Researcher: The target is a bacterial DUF2200 domain-containing protein: MNARLFAMRFADLYPAYVNKAEGKGRTRDEVDTIIAYATGVSSEDLHALVEDPESSTTVGEFFDQATLPANAHLITGSVCGVKVQEVDDPTMKKIRILDELIDELAKGKAMEKILR

The starting binder is an antibody Fv: VH: DVQLQESGPSLVKPSQTLSLTCSVTGDPSTVDILSWIRKFPGNRLEYMGYVDYDGESYYNPSLKSRISITRDTSKNQYYLDLNSVTTEDTATYYCANTLFDYWGQGTLVTVSA VL: DIVLTQSPATLSVTPGNSVSLSCRASQSGISVFHWYQQKSHESPRLLIKALDKLESGIPSRFSGSGSGTDFTLSINSVETEDFGMYFCQQDNWDRITFGGGTKLEIK

Structure prediction before any mutation:
């Protein structure tokens, strides 16, 4: 478990996902679509959250309440040497699942293949 | 308003254990995760690890075999122990809170025979 | 580990001029980036968190930007109090690493 990550504002983490994708020529819209898919949060609610400078929603709170897609069990792989399917903590697993999907985006995978 | 203060020996001999204390004063309720960072001669910074509000510790893998970070909630104190030091552990040691917006003043520890 | 390379190592500037300090990551990854100032004989001070968010109490002449592997700290109209060391930092939840620093000094 990573208490330091969970205490961070989600709005402060969000630019890291966009940065990884844009560094490989992908778009913020694609990132937002993936986040919505992986967490069950609508794009409108996501934008309201990350664009509000007063937002206090933490990473832990955001991902605790996230609803994984029905096919989440098909999302496997390794990010930074961590196998997503082997993560024990439920909240950390949701984070690692999103990390995997953003990594696939950055590697050039087509959106329809990412959004299993 | 919170203040962090490092204390401990300024000189440690090789192979000994370096032991430092971080004391939290002011409003200690704003410090629930406490980190240790060190700055080597030549201005290189290295993150060492942290202890969280449950007393669980997380360490930089390069130090994992030698480091211990602990806390005493009743004293509002946090501790760093670094075993088997060498001259390469000579550095200024800092404690800092979760978001690194509060840092102690730092304490220089020289490891010399 | 993600290595952060800061350039230049030393930057000489006349007060009133504007400068940009560079931080380059060795690989693209999911990381949150921060910038710190450290003046002589002081502890580091958080300036910019999460890429471009100015920390409370920091003058607005400081700003952060970047994408991919290239990140920049900008100081518009440098003042004499700004001289010192500047460090970038990344956090990818597995490791925290710092850049080697840029010394900003009076020309």
């Amino acid at each position: 478990m990573n208490a330091r990550l969970f205490a961070m504002r989600f709005a402060d983490l969000y630019p890291a996902y966009v940065n990884k994708a844009e560094g490989k020529g992908r778009t913020r819209d694609e990132v937002d679509t993936i986040i919505a898919y992986a967490t069950g949060v609508s794009s409108e609610d996501l934008h309201a959250l990350v664009e509000d400078p007063e937002s206090s929603t933490t990473v832990g709170e955001f991902f605790d309440q996230a609803t994984l897609p029905a096919n989440a069990h098909l999302i496997t792989g390794s990010v930074c040497g961590v196998k997503v399917q082997e993560v024990d903590d439920p909240t950390m697993k949701k984070i690692r699942i999103l990390d995997e999907l953003i990594d696939e985006l950055a590697k050039g995978k087509a959106m329809e293949k990412i959004l299993r | 308003d919170v203040q962090l203060q490092e204390s401990g020996p300024s000189l440690v001999k090789p192979s000994q254990t370096l032991s430092l204390t971080c004391s939290v004063t002011g409003d200690p309720s704003t410090v629930d995760i406490l980190s240790w960072i060190r700055k080597f001669p030549g201005n290189r910074l290295e993150y060492m690890g942290y202890v969280d509000y449950d007393g669980e510790s997380y360490y930089n893998p390069s130090l994992k075999s030698r480091i211990s970070i602990t806390r005493d909630t009743s004293k509002n104190q946090y501790y760093l122990d670094l075993n088997s030091v060498t001259t390469e552990d000579t550095a200024t040691y800092y404690c800092a809170n979760t978001l690194f917006d509060y840092w102690g003043q730092g304490t220089l520890v020289t490891v010399s025979a | 580990d993600i290595v952060l390379t800061q350039s230049p190592a030393t930057l000489s500037v006349t007060p009133g001029n504007s400068v940009s300090l560079s931080c380059r990551a060795s690989q693209s990854g999911i990381s949150v980036f921060h910038w710190y100032q450290q003046k002589s004989h002081e502890s580091p001070r958080l300036l910019i968190k999460a890429l471009d968010k100015l920390e409370s109490g920091i003058p607005s002449r400081f700003s952060g930007s970047g994408s991919g592997t290239d990140f920049t700290l900008s100081i518009n109209s440098v003042e004499t109090e700004d001289f010192g060391m500047y460090f970038c930092q990344q956090d990818n939840w597995d490791r925290i690493t710092f850049g080697g620093g840029t010394k900003l000094e009076i020309k």

Where do they meet?

Modeller: Numbering each chain sequentially, heavy-chain loops cover target M1, A3 and R4, and light D91 forms a salt bridge with R4. The light chain also covers target L5, M8 and L13, reaching K20 and D99. The structures and binding outcomes here are all computed, not measured.

Researcher: The first mutant combines light F33R, N92Y and I96V. Only I96 has a steady contact, against target R4. Is predicted binding lower or higher afterwards?

Modeller: Higher, and this becomes the running best. Light Y92 reaches target C80, V96 only grazes R4, and R33 makes no steady contact. Heavy T98 gains a backbone hydrogen bond to R4. The added aromatic packing may help, but no substitution can take individual credit.

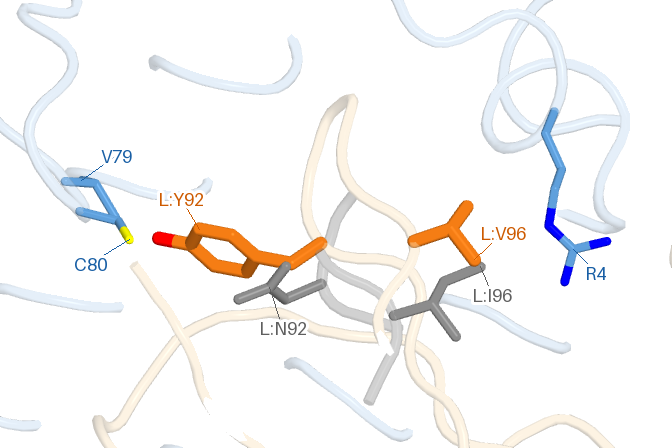
Light N92Y and I96V near target R4, V79 and C80, with old side chains gray, new ones orange and target residues blue. In every panel, a dashed line is a polar contact in that particular model; only those that persist from model to model count as bonds in the text.

Researcher: Heavy L99 contacts target R4, A7 and M8; light V32 touches M8 and L13; light W93 meets a patch including M92, R96 and D99. With heavy L99F plus light V32P and W93Y, would the binder hold more firmly?

Modeller: No, far less firmly, the prediction says. No reliable bound arrangement emerges, so this mutant alone cannot show which substitution is responsible.

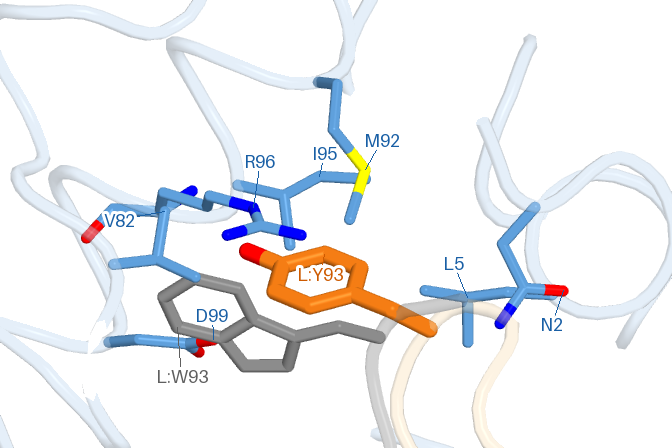
Light W93Y overlaid on the earlier pose, near target M92, R96 and D99.

Researcher: Light W93 also hydrogen-bonds to target D99. Would you estimate that light W93E alone improves, impairs or maintains binding?

Modeller: It likely impairs it severely, with no dependable pose predicted. Glutamate removes a broad aromatic surface and brings negative charge near target D99, probably costing packing while adding repulsion.

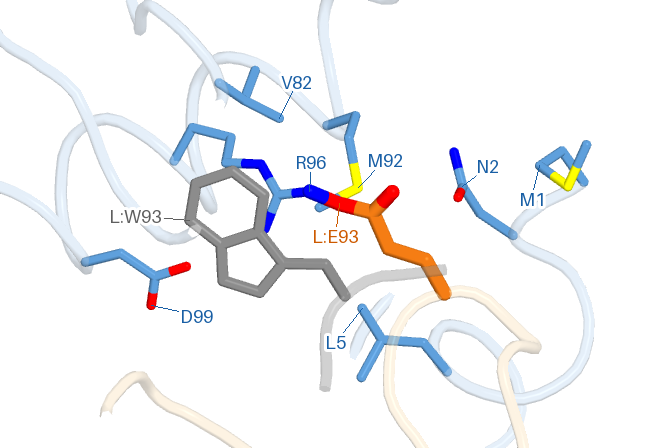
Light W93E near target L5, M92, R96 and D99.

Researcher: Heavy T98 bonds through its backbone to target R4, light I30 lies against A16, Y17, K20 and D99, and light D94 touches N2. If we swap in heavy T98H with light I30A and D94N, does the hold differ?

Modeller: Yes, it is predicted to lose much of its hold, and its placement becomes uncertain. Alanine may leave a gap, histidine may crowd target R4, and asparagine removes a charge; their effects cannot be separated.

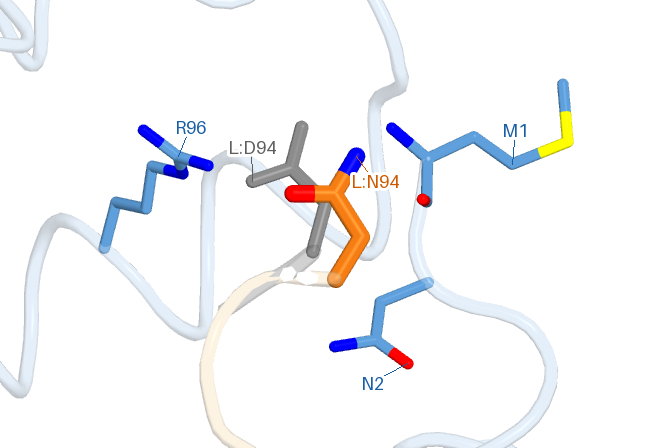
Light D94N overlaid on the earlier pose, near target M1, N2 and R96.

Researcher: Heavy L99 rests against target A7 and M8, and light Y92 against C80. True or false: heavy L99G with light Y92A strengthens binding.

Modeller: False; predicted binding gets much weaker, without a convincing complex. Both substitutions strip away packing surface, and glycine may also loosen the heavy CDR3 loop.

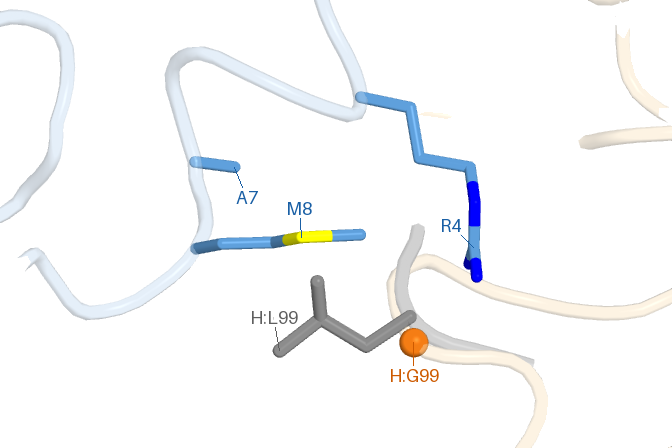
Heavy L99G overlaid on the earlier pose, near target R4, A7 and M8.

Researcher: Light V32 sits against target M8 and L13. Does light V32P alone make the binder less effective?

Modeller: Yes, far less effective in the prediction, with no settled pose. Proline restricts the backbone and lacks an amide hydrogen, so it may distort light CDR1. This substitution could suffice to explain the earlier triple mutant containing it.

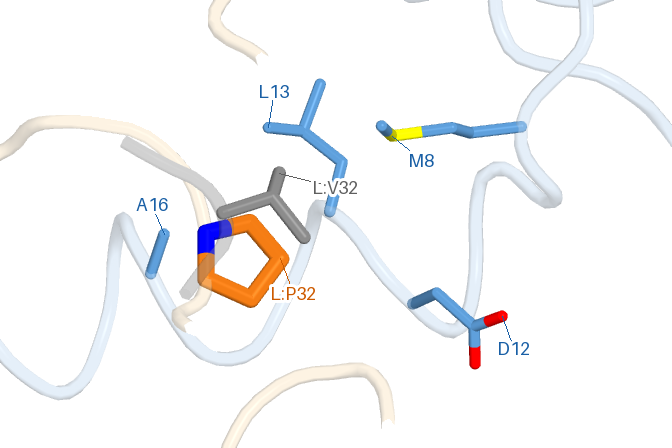
Light V32P overlaid on the earlier pose, near target M8 and L13.

Researcher: Heavy L99 has a backbone hydrogen bond to target R4, besides touching A7 and M8. Is binding lower or higher after heavy L99F alone?

Modeller: Predicted binding is higher, and F99 joins the running best. It keeps the A7 and M8 contacts, where its larger ring plausibly fills the nonpolar space better. The backbone bond disappears, as does light W93's bond to target D99, but heavy Y50, D52 and E56 gain contacts with target R4, A3 and M1, respectively.

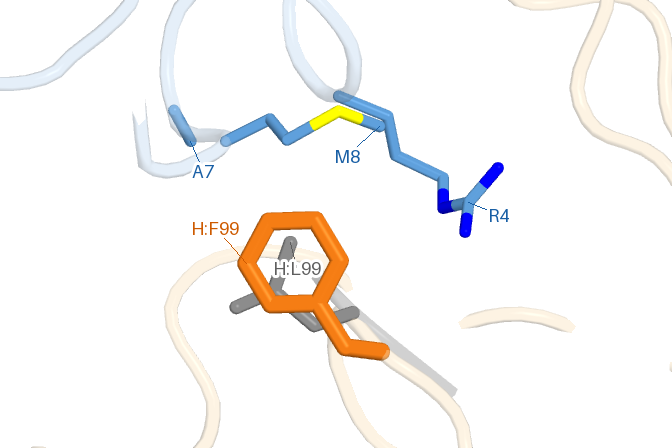
Heavy L99F near target R4, A7 and M8.

Researcher: Heavy Y50 touches target A3 and R4 and hydrogen-bonds to A3's backbone, while heavy F99 covers A7 and M8. Would heavy Y50F with F99V hold more firmly?

Modeller: No, the modelled hold is far weaker. Heavy F50 keeps its packing but lacks the bonding hydroxyl, and V99 leaves target A7 and M8, merely brushing R4. Either loss could matter.

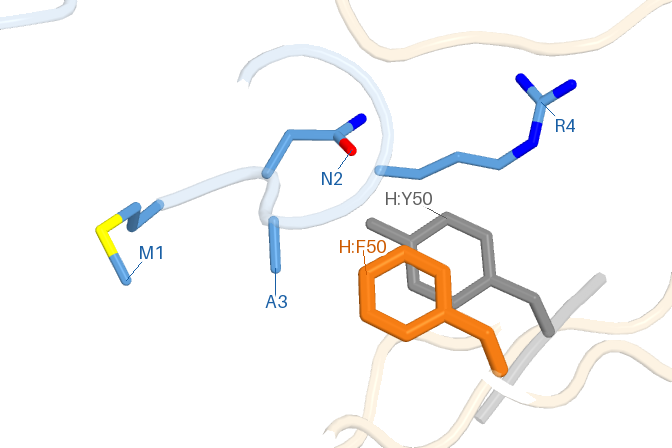
Heavy Y50F near target M1, N2, A3 and R4.

Researcher: Light S28 grazes target K20, light D91 pairs with R4, and light D94 hydrogen-bonds to the backbone of A3, R4 and L5. What is your estimate for light S28E, D91E and D94H together?

Modeller: They are expected to impair binding greatly, leaving no trustworthy pose. Aspartate suits the exposed backbone amides at a helix's start, a role histidine may fill poorly. Glutamate at light 91 keeps the charge but could misplace it.

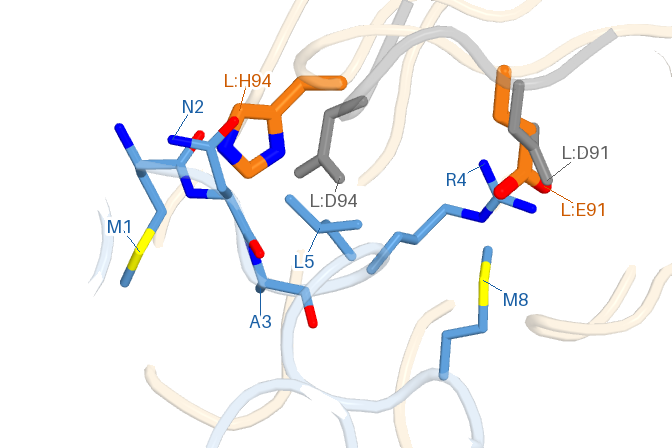
Light D94H and D91E overlaid on the earlier pose, near target A3, R4, L5 and M8.

Researcher: Light D91 touches target M8 as well as bridging to R4. If we swap in only light D91A, does the hold change?

Modeller: Yes, the computed hold drops sharply, and the complex is unresolved. Alanine cannot form the salt bridge, suggesting that target R4 needs a negative partner when the binder surrounds it.

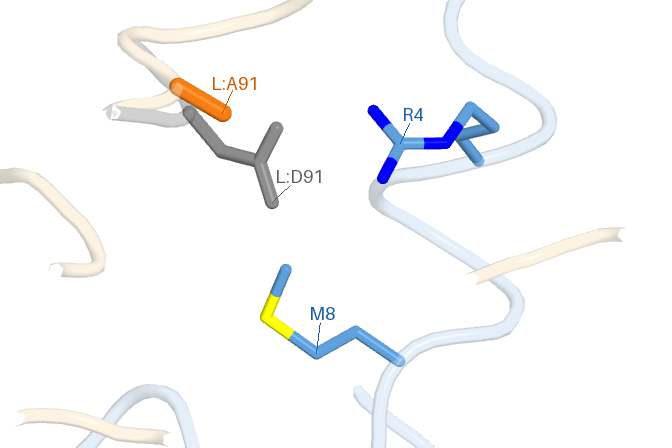
Light D91A overlaid on the earlier pose, near target R4 and M8.

Researcher: Heavy E56 touches target M1, and light W93 now lies against L5, M92, I95, R96 and D99. True or false: heavy E56D with light W93G strengthens binding.

Modeller: False; modelled binding is much weaker, with no clear placement. Glycine probably leaves the ring's pocket empty, though the shorter heavy D56 may contribute.

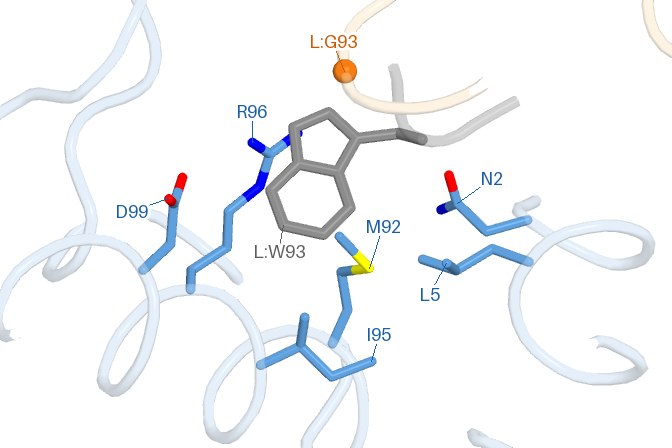
Light W93G overlaid on the earlier pose, near target L5, M92, I95 and R96.

Researcher: Heavy I33, heavy F100 and light D91 all contact target R4, and I33 also meets A3. Do heavy I33L and F100Y with light D91S make the binder less effective?

Modeller: Yes, much less, by prediction, and no credible pose remains. Serine removes the charge, as alanine does, but the heavy substitutions may also disturb the fit around target R4.

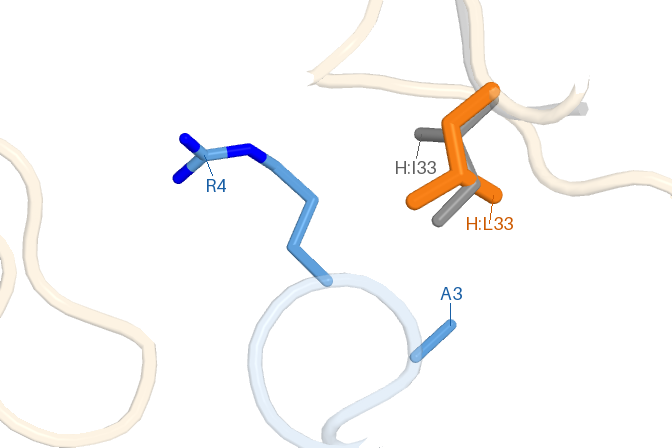
Heavy I33L overlaid on the earlier pose, near target A3 and R4.

Researcher: Light V32 contacts target M8 and L13, while light V96 skims R4. Is binding lower or higher after light V32L with V96I?

Modeller: Lower, in the prediction. Light L32 retains both partners and I96 only brushes target N2 and R4, while heavy Y50 and D52 lose packing against R4 and A3. Extra bulk may shift the fit, but other contacts appear, so the cause is unclear.

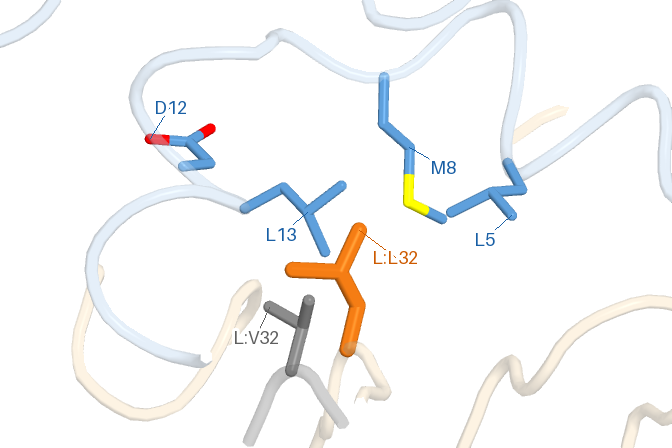
Light V32L near target L5, M8, D12 and L13.

Researcher: Heavy S35 just reaches target R4. Would the binder hold more firmly with heavy S35R?

Modeller: No, it is expected to hold far less firmly, with no well-defined complex. A long, positive side chain beside target R4 probably brings both crowding and repulsion.

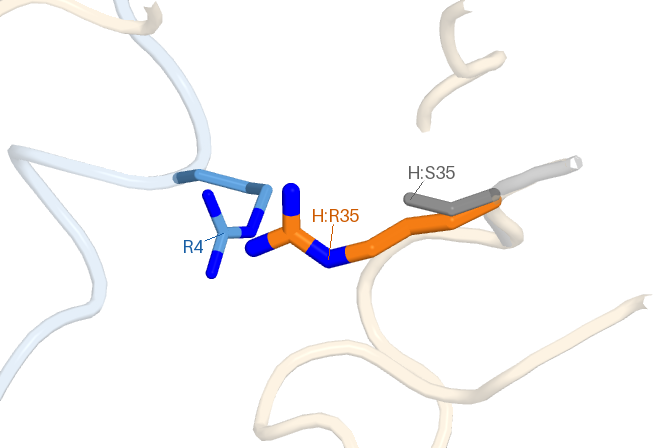
Heavy S35R overlaid on the earlier pose, near target R4.

Researcher: Light D91 pairs with target R4, and light W93 nestles among L5, M92, I95, R96 and D99. Does light D91L with W93R improve, impair or maintain binding?

Modeller: It likely impairs it heavily; no reliable pose is predicted. Losing both the acid and the aromatic ring probably explains this, in line with the single substitutions at those positions.

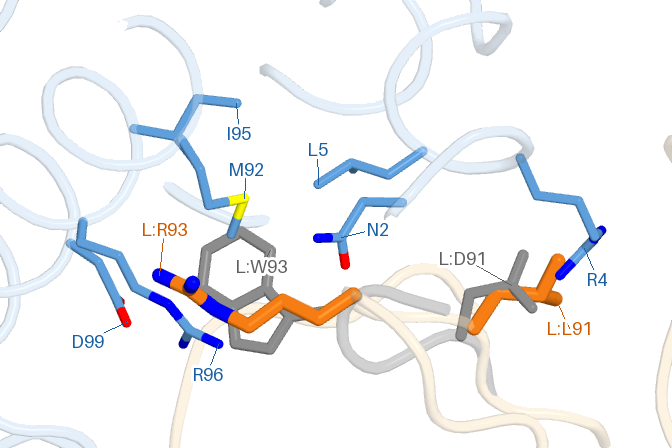
Light W93R and D91L overlaid on the earlier pose, near target R4, L5, R96 and D99.

Researcher: Light R33 and V96 graze target N19 and R4, respectively, and light D94 bonds to the backbone of A3 through L5. Does swapping in light R33S, D94L and V96E alter the hold?

Modeller: Yes, much of the predicted hold goes. Light E96 gains a salt bridge to target R4, but L94 only touches N2, and S33 has no lasting contact. The new charge pair apparently cannot offset the losses, which include those backbone bonds.

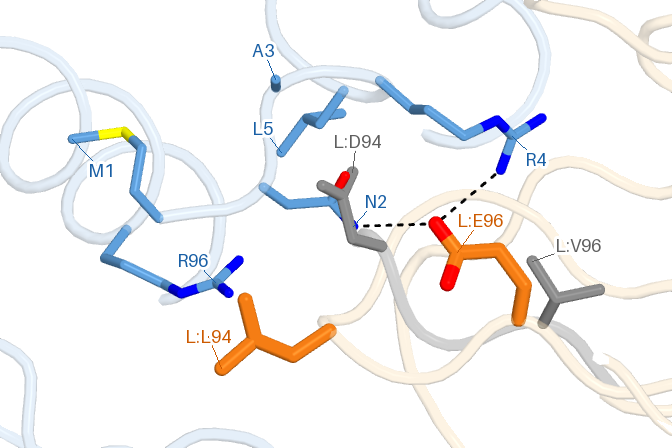
Light D94L and V96E near target N2, A3, R4 and L5.

Researcher: Light S31 brushes target A16, and light W93 lies against L5, M92, I95, R96 and D99. True or false: light S31A with W93Y strengthens binding.

Modeller: True, predicted binding improves, and both enter the running best. Light Y93 keeps most of the packing and hydrogen-bonds to target R96 and D99. Light A31 still only brushes A16, while light I30 gains target I102. A ring with a polar tip plausibly suits this partly charged pocket, although neither substitution is isolated.

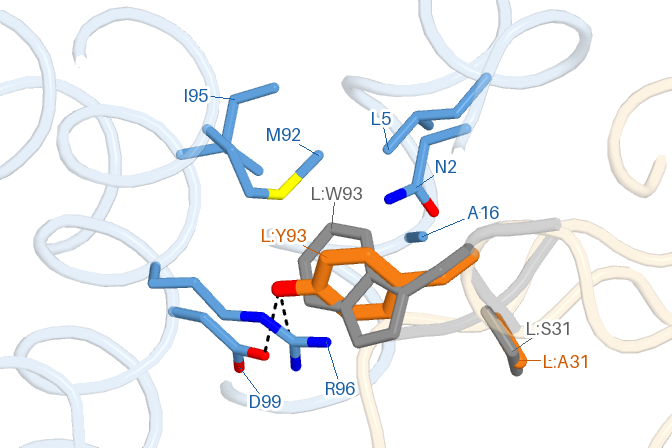
Light W93Y and S31A near target L5, A16, R96 and D99.

Researcher: Heavy Y50 contacts target M1, A3 and R4, bonding to A3's backbone. Heavy Y58 skims M1, and light V32 meets M8 and L13. Do heavy Y50F and Y58D with light V32I make the binder less effective?

Modeller: Yes, it is predicted to be less effective. Heavy F50 loses the hydrogen bond and the R4 contact, while heavy D58 and light I32 keep their predecessors' partners. The missing hydroxyl is a plausible cause, though Y50F never appears alone.

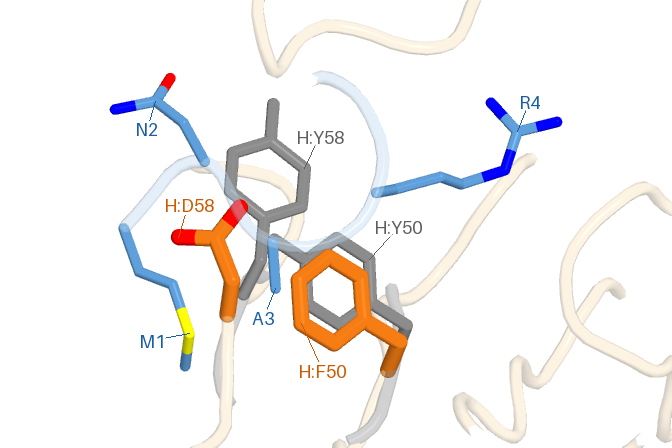
Heavy Y50F and Y58D near target M1, A3 and R4.

Researcher: Which design is best overall?

Modeller: The one carrying heavy L99F and light S31A, F33R, N92Y, W93Y and I96V. It has a confidently modelled interface and is predicted to bind far better than the start: VH: DVQLQESGPSLVKPSQTLSLTCSVTGDPSTVDILSWIRKFPGNRLEYMGYVDYDGESYYNPSLKSRISITRDTSKNQYYLDLNSVTTEDTATYYCANTFFDYWGQGTLVTVSA VL: DIVLTQSPATLSVTPGNSVSLSCRASQSGIAVRHWYQQKSHESPRLLIKALDKLESGIPSRFSGSGSGTDFTLSINSVETEDFGMYFCQQDYYDRVTFGGGTKLEIK

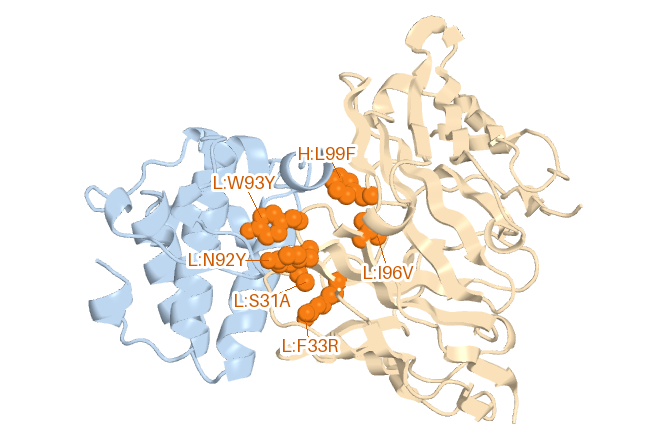
The final complex, with the target pale blue, the binder pale orange and side chains that differ from the start as orange spheres.

Researcher: What does this target want from a binder?

Modeller: The predictions favor a close grip on its N-terminal helix. Aspartate at light 91 pairs with target R4, and aspartate at light 94 bonds to the backbone of A3 through L5. Phenylalanine at heavy 99 and valine at light 32 cover the nonpolar strip of target A7, M8 and L13. Light 93 needs an aromatic ring, with tyrosine also bonding to target R96 and D99.

They also favor keeping heavy Y50 and light I30 and Y92, although the evidence for these, as for light D94, comes from combined substitutions. They argue against arginine at heavy 35 beside target R4, proline and possibly extra bulk at light 32, shrinking the main packing side chains, and giving up either aspartate.